Scientist: Let's start with the target, an anti-sigma factor antagonist from an unclassified Amycolatopsis: MESTDPPDASLRLSREQLGTTWVVHATGEVDVSTAPQLRHEALPDGPVPALLVLEFTGVTFLDSAGLTVLVQLNEWCREHEAAFKVVTRSRAVLRTLQITALDRILTIVATLDDALPTGRQA
And this is the starting binder, a nanobody: QVQLVESGGGLVQAEGSLRLSCLVSGDTSNTLFMGWYRQAPGKQREFVARITLFGFKTYADSVRGRFTISKDNSKKTLYLQMGSLQPEDTAVYYCRLDNFQAYWGQGTQVTVSS

Here is the predicted structure of the unmutated complex.
């Protein structure tokens, strides 16, 4: 799935379905002005996926509003028996997750390949 | 521009209790955590307790089990309940708010007599 976000948008989002896995790619900044769009794009309109992945490799900034959306999505997935994973290698993002102790409850992996199920067509 | 005002300090006998309050005003929308630090005369300011945006609490080893941090969002107030106080707890206690930069209150004196 490709996005047609305007040039210079502070957050660009696209969604991709890989079998029962729903991947939301994000590039830019997740803050009070953009967090509602992330939440909206990440929540599925149809069937609940087995796995929701936030591909945050392109995320350069994540403030408290963005952190709150991560918590909300994690809880939604838990309530609907879906797995939830965040992909990032950003030192800034990882430090913010550690400082707020979200690294204790979120599943964070380094690459999209690490997030995806092995042999998922069983 | 965040302002923090501590209160509740005072003189107390060893084994006594105090509750410190920190009233928060201004823009708190990006707060990552709030906490308490203390500074005894001639010493560096040291960490006491922290509560994150999501409610996780962390304590310095020297106060674990004796102090409890909490917050009341409706009153915009951070608390530190201090029990089993000892003379070594004597210090100026500072409230801190962190929103990617640190804000500090002016401090409140706690004096524990033996």
């Amino acid at each position: 799935m490709e996005s047609t976000d305007p040039p210079d948008a502070s957050l660009r989002l696209s969604r991709e379905q890989l079998g029962t896995t729903w991947v939301v790619h994000a590039t830019g900044e997740v803050d009070v002005s953009t967090a509602p769009q992330l939440r909206h794009e990440a929540l599925p309109d149809g069937p609940v996926p087995a796995l929701l992945v936030l591909e945050f490799t392109g995320v350069t900034f994540l403030d408290s509003a963005g952190l709150t959306v991560l918590v909300q999505l994690n809880e939604w997935c838990r309530e609907h028996e879906a797995a939830f994973k965040v992909v990032t290698r950003s030192r800034a993002v990882l430090r913010t997750l550690q400082i707020t102790a979200l690294d204790r409850i979120l599943t964070i992996v380094a690459t999209l390949d690490d997030a995806l199920p092995t042999g998922r067509q069983a | 521009q965040v302002q923090l005002v501590e209160s509740g300090g005072g003189l107390v006998q060893a084994e006594g209790s105090l509750r410190l309050s920190c009233l928060v005003s201004g823009d708190t929308s990006n707060t990552l955590f709030m906490g308490w630090y203390r500074q005894a005369p001639g010493k560096q300011r040291e960490f006491v307790a922290r509560i994150t945006l999501f409610g996780f609490k962390t304590y310095a080893d020297s106060v674990r089990g004796r102090f409890t941090i909490s917050k009341d969002n409706s009153k915009k107030t951070l608390y530190l309940q201090m029990g089993s106080l000892q003379p070594e707890d004597t210090a100026v206690y500072y409230c801190r708010l962190d929103n990617f930069q640190a804000y500090w209150g002016q401090g409140t004196q706690v004096t524990v007599s033996s």
Where do the two meet?

Colleague: Mostly on the target's helices, at S64, L67, T68, V71, R95, T96, I99, T100, L102, R104 and I105, with F61, L62, D63 and A101 added from loops. Residues are numbered sequentially along each chain. All three CDRs of the binder take part. In CDR1, N30 packs against D63 and hydrogen-bonds to S64, while L32 touches T100 and F33 touches I99. In CDR2, T52, L53, F54 and F56 cover the middle, and in CDR3, F100 sits by F61, D63 and T96. Nobody has measured binding here: the structures and the effects alike come from a structure prediction model.

Scientist: The first mutant is L53E/F54M. What happens to it?

Colleague: Its predicted affinity drops sharply, so the starting design remains the incumbent. L53 packs against the target's S64, and F54 fills a mostly greasy patch made by L67, T68, V71, T100 and L102. With both changed, the model finds no placement it trusts. Methionine keeps the greasiness at 54 but loses the aromatic ring, which may matter; the pair can't separate that from the new charge at 53.

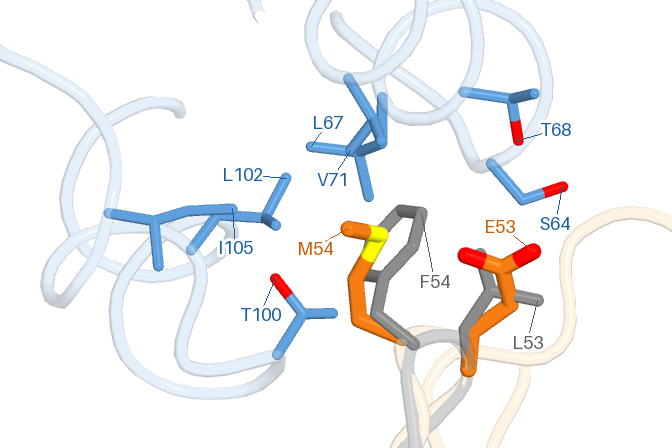
L53E and F54M modelled on the earlier design's pose, with the old side chains in gray, the new ones in orange and target residues S64, L67, T68, V71, T100, L102 and I105 in blue. Dashes in these pictures mark polar contacts in a single prediction; the text counts only contacts that most of the models share.

Scientist: Next, T31N/F100W.

Colleague: A large predicted loss, and the incumbent stays. T31 only grazes S64, whereas F100 packs against F61, D63 and T96. The mutant has no reliable pose. Tryptophan is bulkier than phenylalanine and may not fit there, but the two mutations arrive together, so that is a suspicion only.

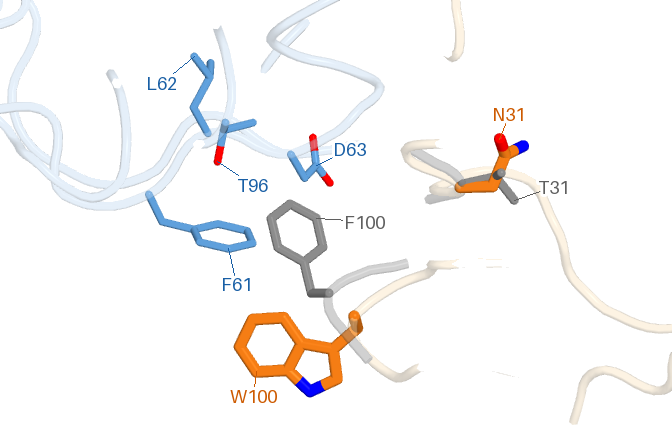
T31N and F100W modelled on the earlier design's pose, near target residues F61, L62, D63 and T96.

Scientist: And T52Q/F56E?

Colleague: It ranks far lower and is dropped. T52 uses its side chain to hydrogen-bond to the backbone of T100 and also packs on that residue; F56 rests on A101 and I105. Neither set of contacts can be placed with confidence in the mutant. A likely problem is E56, which would put a negative charge where a nonpolar ring sat, though Q52 could share the blame.

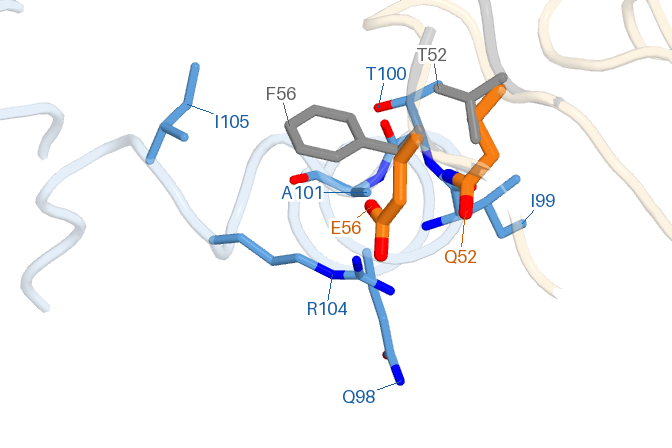
T52Q and F56E modelled on the earlier design's pose, near target residues Q98, I99, T100, A101, R104 and I105.

Scientist: What about S29F/F54M?

Colleague: This one is predicted to destabilize the complex severely, so nothing carries forward. S29 has no lasting contact with the target, while F54 holds the L67, T68, V71, T100 and L102 patch. Again the model can't settle on an interface. F54M has now appeared in two failing pairs, which hints that methionine is a poor stand-in for the ring, but neither pair isolates it.

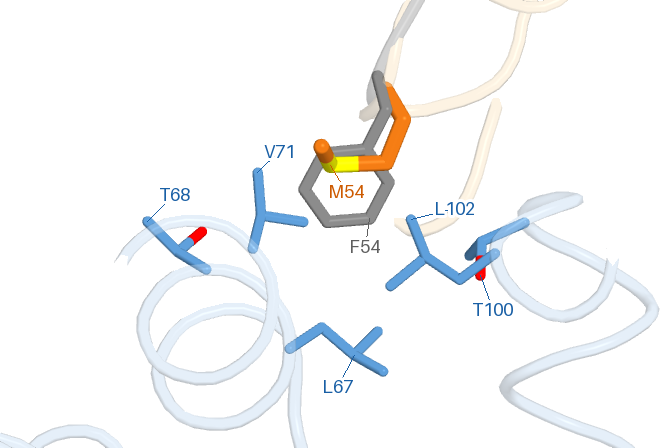
F54M modelled on the earlier design's pose, near target residues L67, T68, V71, T100 and L102.

Scientist: Now a single mutation, F33A.

Colleague: Computed binding goes up by a wide margin, and F33A becomes part of the incumbent. That looks odd at first, since F33 packs on I99 and A33 hardly reaches it. But neighbouring L32, which touched only T100, now packs on T96 and I99 as well. Perhaps the smaller alanine leaves room for that leucine.

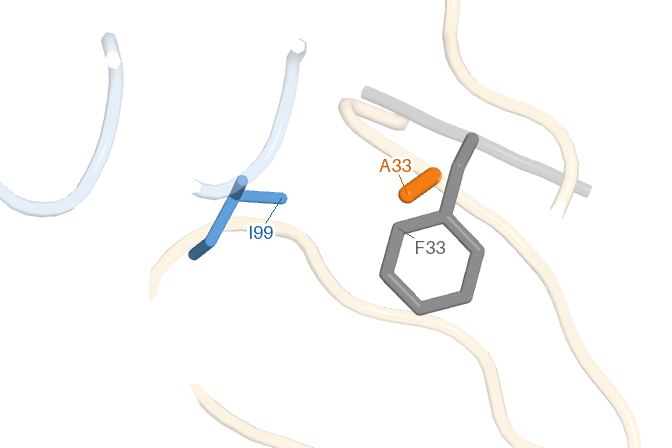
F33A, near target residue I99.

Scientist: On that background, F54L/R96L.

Colleague: A steep predicted loss; the F33A design holds its place. F54 still covers its patch, and the binder's R96 lies close to the target's R95, two positive charges side by side. The mutant's pose isn't trustworthy. Removing R96's charge should ease repulsion, so the loss of the ring at 54 is the likelier culprit, though the pair doesn't prove it.

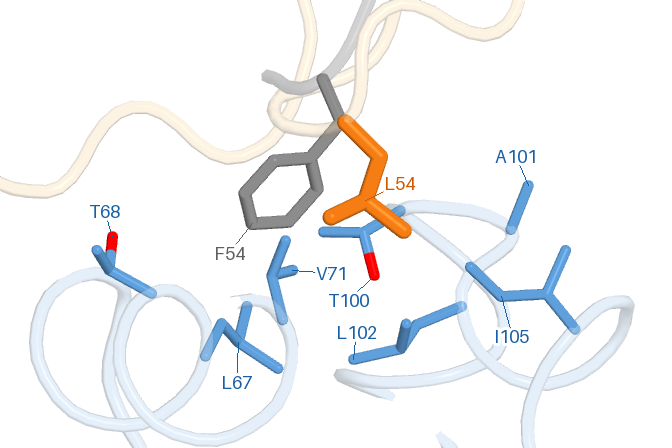
F54L, near target residues L67, T68, V71, T100, A101, L102 and I105.

Scientist: Then F100W on its own.

Colleague: Predicted affinity falls heavily, and the incumbent is unchanged. F100 currently packs on F61 and D63; W100 keeps F61 but loses D63. This time the mutation stands alone, so the penalty belongs to tryptophan. Its extra bulk is a plausible reason.

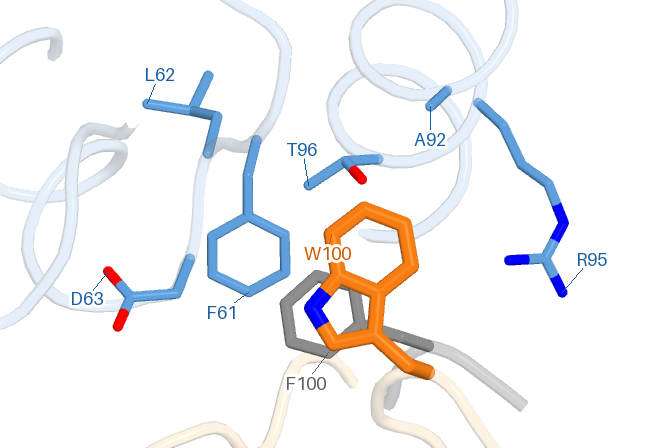
F100W, near target residues F61, L62, D63, A92, R95 and T96.

Scientist: And F56I/F100N?

Colleague: Practically level with the incumbent, which therefore stays. I56 keeps the contacts with A101 and I105, so a nonpolar side chain without a ring seems able to serve there. N100, by contrast, loses its steady hold on F61 and D63. Why that costs nothing overall isn't clear from the contacts, and one mutation may be offsetting the other.

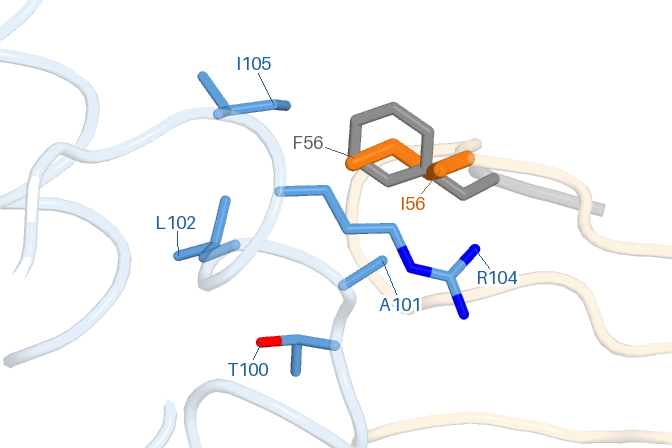
F56I, near target residues T100, A101, L102, R104 and I105.

Scientist: Next is L32I/L53F.

Colleague: It ranks far below the incumbent and isn't kept. The binder shifts to a different pose: I32 leaves T96, I99 and T100 for T68 and V71, while F53 leaves S64 for R39 and Q72. A larger ring at 53 may not suit the original arrangement, but either mutation could have caused the shift.

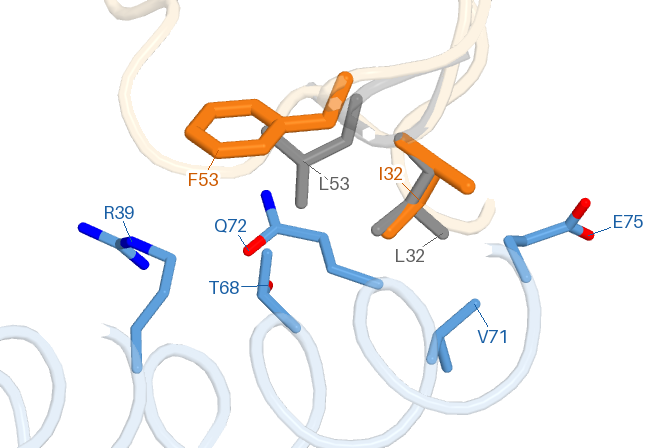
L32I and L53F, with the old binder laid onto the new pose, near target residues R39, T68, V71, Q72 and E75.

Scientist: L53M/R96L?

Colleague: This pair is predicted to stabilize the complex, and both mutations join F33A in the incumbent. M53 keeps the S64 contact and adds T100. L96 makes no steady contact, but it removes the positive charge beside the target's R95, which probably helps. How much each contributes can't be told.

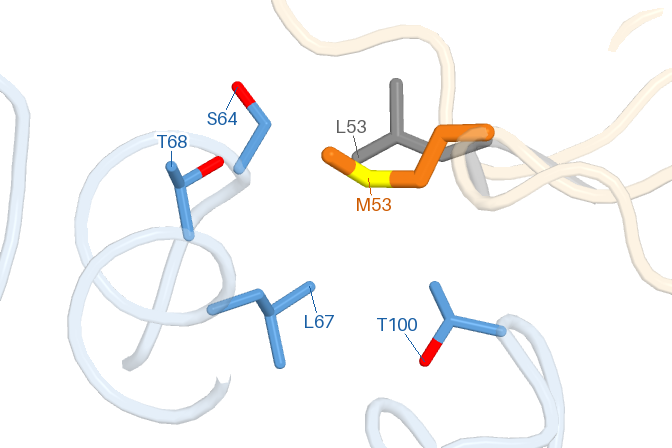
L53M, near target residues S64, L67, T68 and T100.

Scientist: What does A33I/T58D do?

Colleague: No real change in computed binding, so the incumbent stands. I33 packs on I99 again, and D58 replaces T58's hydrogen bond to R104 with a salt bridge. Meanwhile the binder's D98 loses its contact with I99. That loss may cancel the gains.

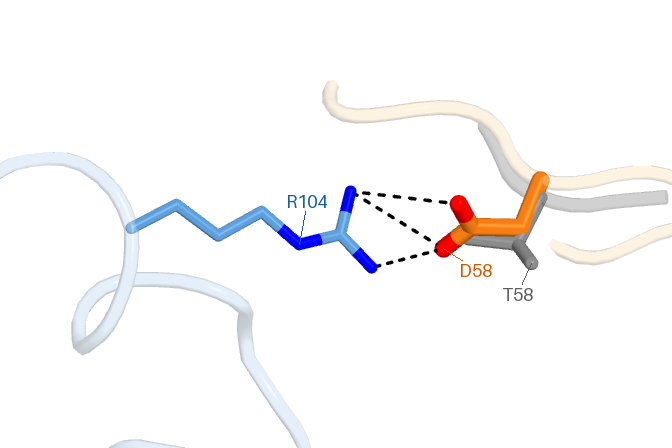
T58D, near target residue R104.

Scientist: And T52M/F54W?

Colleague: A very large predicted loss, and neither mutation is retained. M52 can't make the side-chain hydrogen bond that T52 gives to the backbone of T100, and W54 puts a bigger ring into the patch F54 fills. The model offers no dependable pose, so the two can't be ranked as causes. Losing that hydrogen bond is one reasonable explanation.

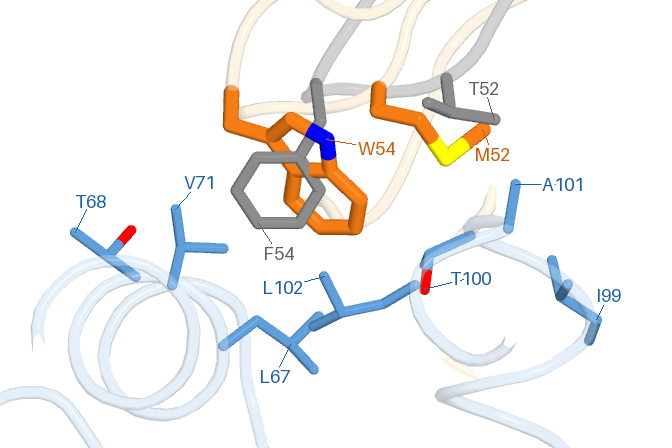
T52M and F54W, near target residues L67, T68, V71, I99, T100, A101 and L102.

Scientist: A33R/M53Q?

Colleague: The complex is predicted to be much less stable, and the incumbent survives. A33 only brushes I99, and M53 packs on S64 and T100; neither replacement has a pose worth trusting. Arginine is large and charged where a small residue sits, so it is the natural suspect, with Q53's polarity a second possibility.

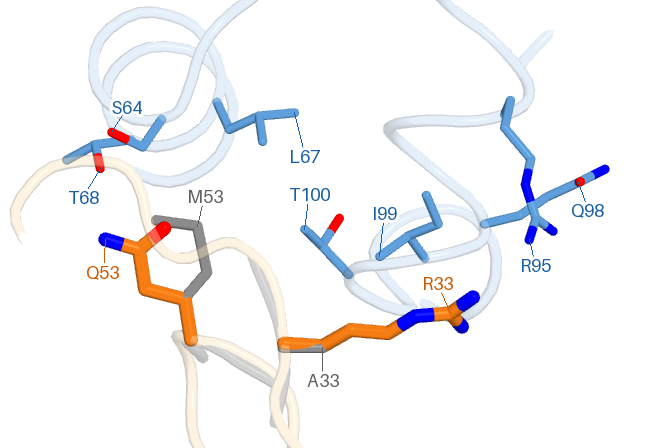
A33R and M53Q modelled on the earlier design's pose, near target residues S64, L67, T68, R95, Q98, I99 and T100.

Scientist: Now G55N/T58D.

Colleague: Predicted affinity increases, and both mutations enter the incumbent. Position 55 has no steady contact with the target before or after. D58 turns the hydrogen bond to R104 into a salt bridge, pairing opposite charges, which likely accounts for some of the gain. G55N may contribute in a way the contacts don't show.

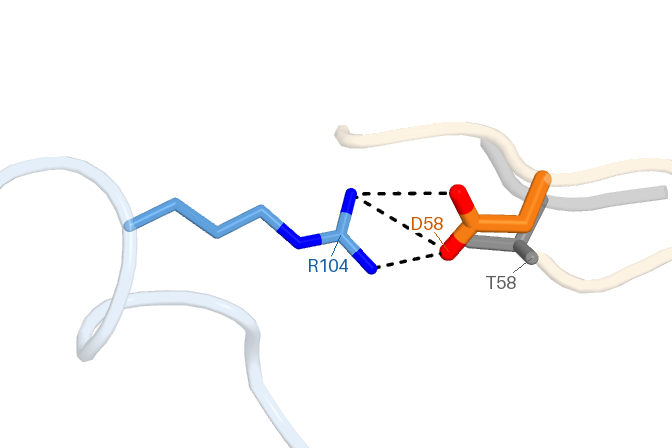
T58D, near target residue R104.

Scientist: N30Q/T52N?

Colleague: Much weaker, according to the model, so it goes no further. Yet Q30 keeps the packing on D63 and the hydrogen bonds to S64, and N52 keeps both its bond to the T100 backbone and its packing. The one listed loss is F56's contact with I105. That seems too little to explain so large a drop.

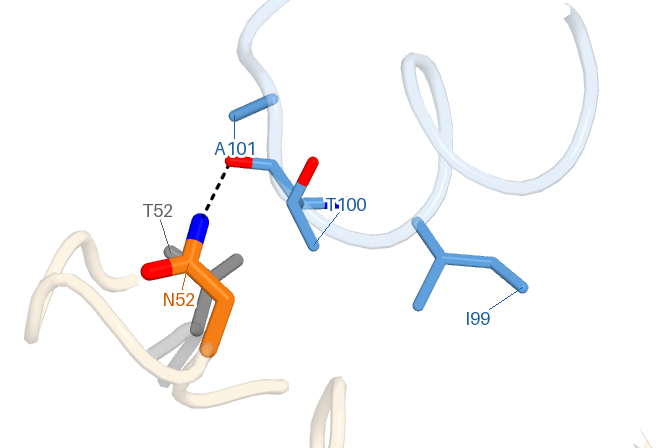
T52N, near target residues I99, T100 and A101.

Scientist: N30H, alone?

Colleague: It ranks lower, though this isn't a collapse, and the incumbent keeps N30. Asparagine packs on D63 and hydrogen-bonds to both the backbone and the side chain of S64. H30 only skims those two residues. The lost hydrogen bonds probably explain the drop.

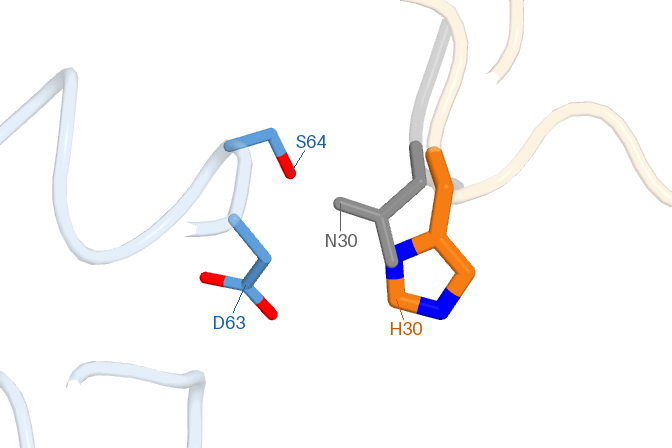
N30H, near target residues D63 and S64.

Scientist: And N30Y?

Colleague: Another predicted loss, again clear but not drastic, and it is not adopted. Y30 loses the same hydrogen bonds and makes only glancing contact with the target's V32, D63 and S64. Its larger ring doesn't appear to make up for them.

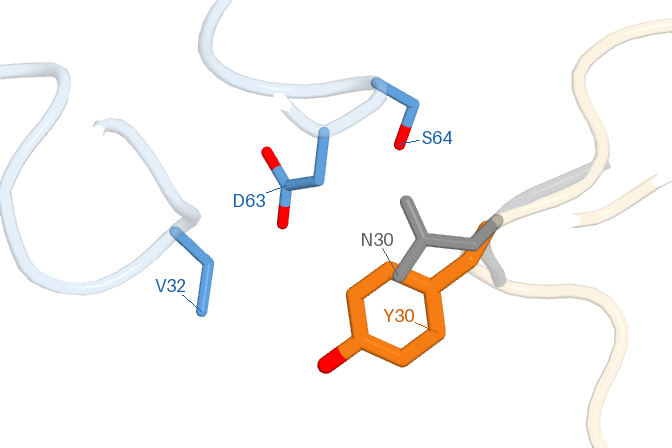
N30Y, near target residues V32, D63 and S64.

Scientist: So which design comes out on top?

Colleague: The one carrying F33A, L53M, G55N, T58D and R96L. It ranks far above the start, with a confidently predicted interface: QVQLVESGGGLVQAEGSLRLSCLVSGDTSNTLAMGWYRQAPGKQREFVARITMFNFKDYADSVRGRFTISKDNSKKTLYLQMGSLQPEDTAVYYCLLDNFQAYWGQGTQVTVSS

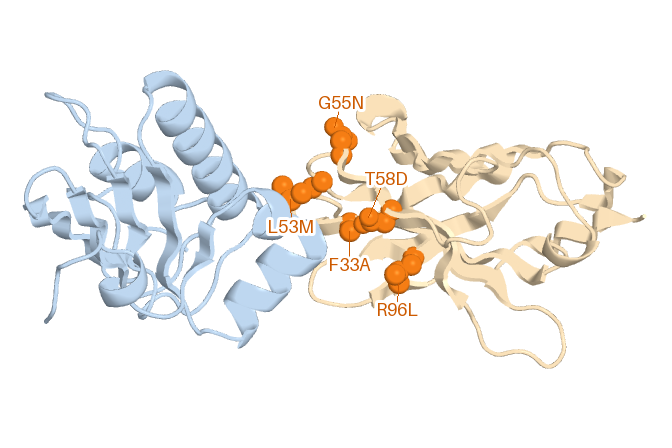
The whole final complex, with the target in pale blue, the binder in pale orange and the side chains that differ from the start as orange spheres.

Scientist: What does this target want from a binder, then?

Colleague: The predictions favor phenylalanine at 54, at the heart of the interface, over the L67, T68, V71, T100 and L102 patch. Methionine, leucine and tryptophan all appear there only in failing pairs, so the case is consistent but never isolated. Threonine at 52 is favored too, for its bond to the T100 backbone; glutamine, methionine and asparagine each sit in a pair that fails.

At 30, asparagine is the better-supported choice, since histidine and tyrosine each lose on their own. At 100, phenylalanine is preferred to tryptophan, also tested alone, while asparagine passes in one neutral pair.

Position 33 favors a small residue: alanine gives a large gain by itself, isoleucine is tolerated in a pair, and arginine falls in a failing one. Leucine at 32 then packs on T96, I99 and T100. At 53, methionine looks suitable, whereas glutamate, glutamine and phenylalanine all come with losses. At 56, keep something nonpolar against A101 and I105; isoleucine holds those contacts, and glutamate is a risk.

Charge matters at the edges. An acid at 58 can pair with the target's R104, and a positive charge at 96 is best avoided beside R95. Both ideas rest on paired mutations, so they are leanings, not proofs.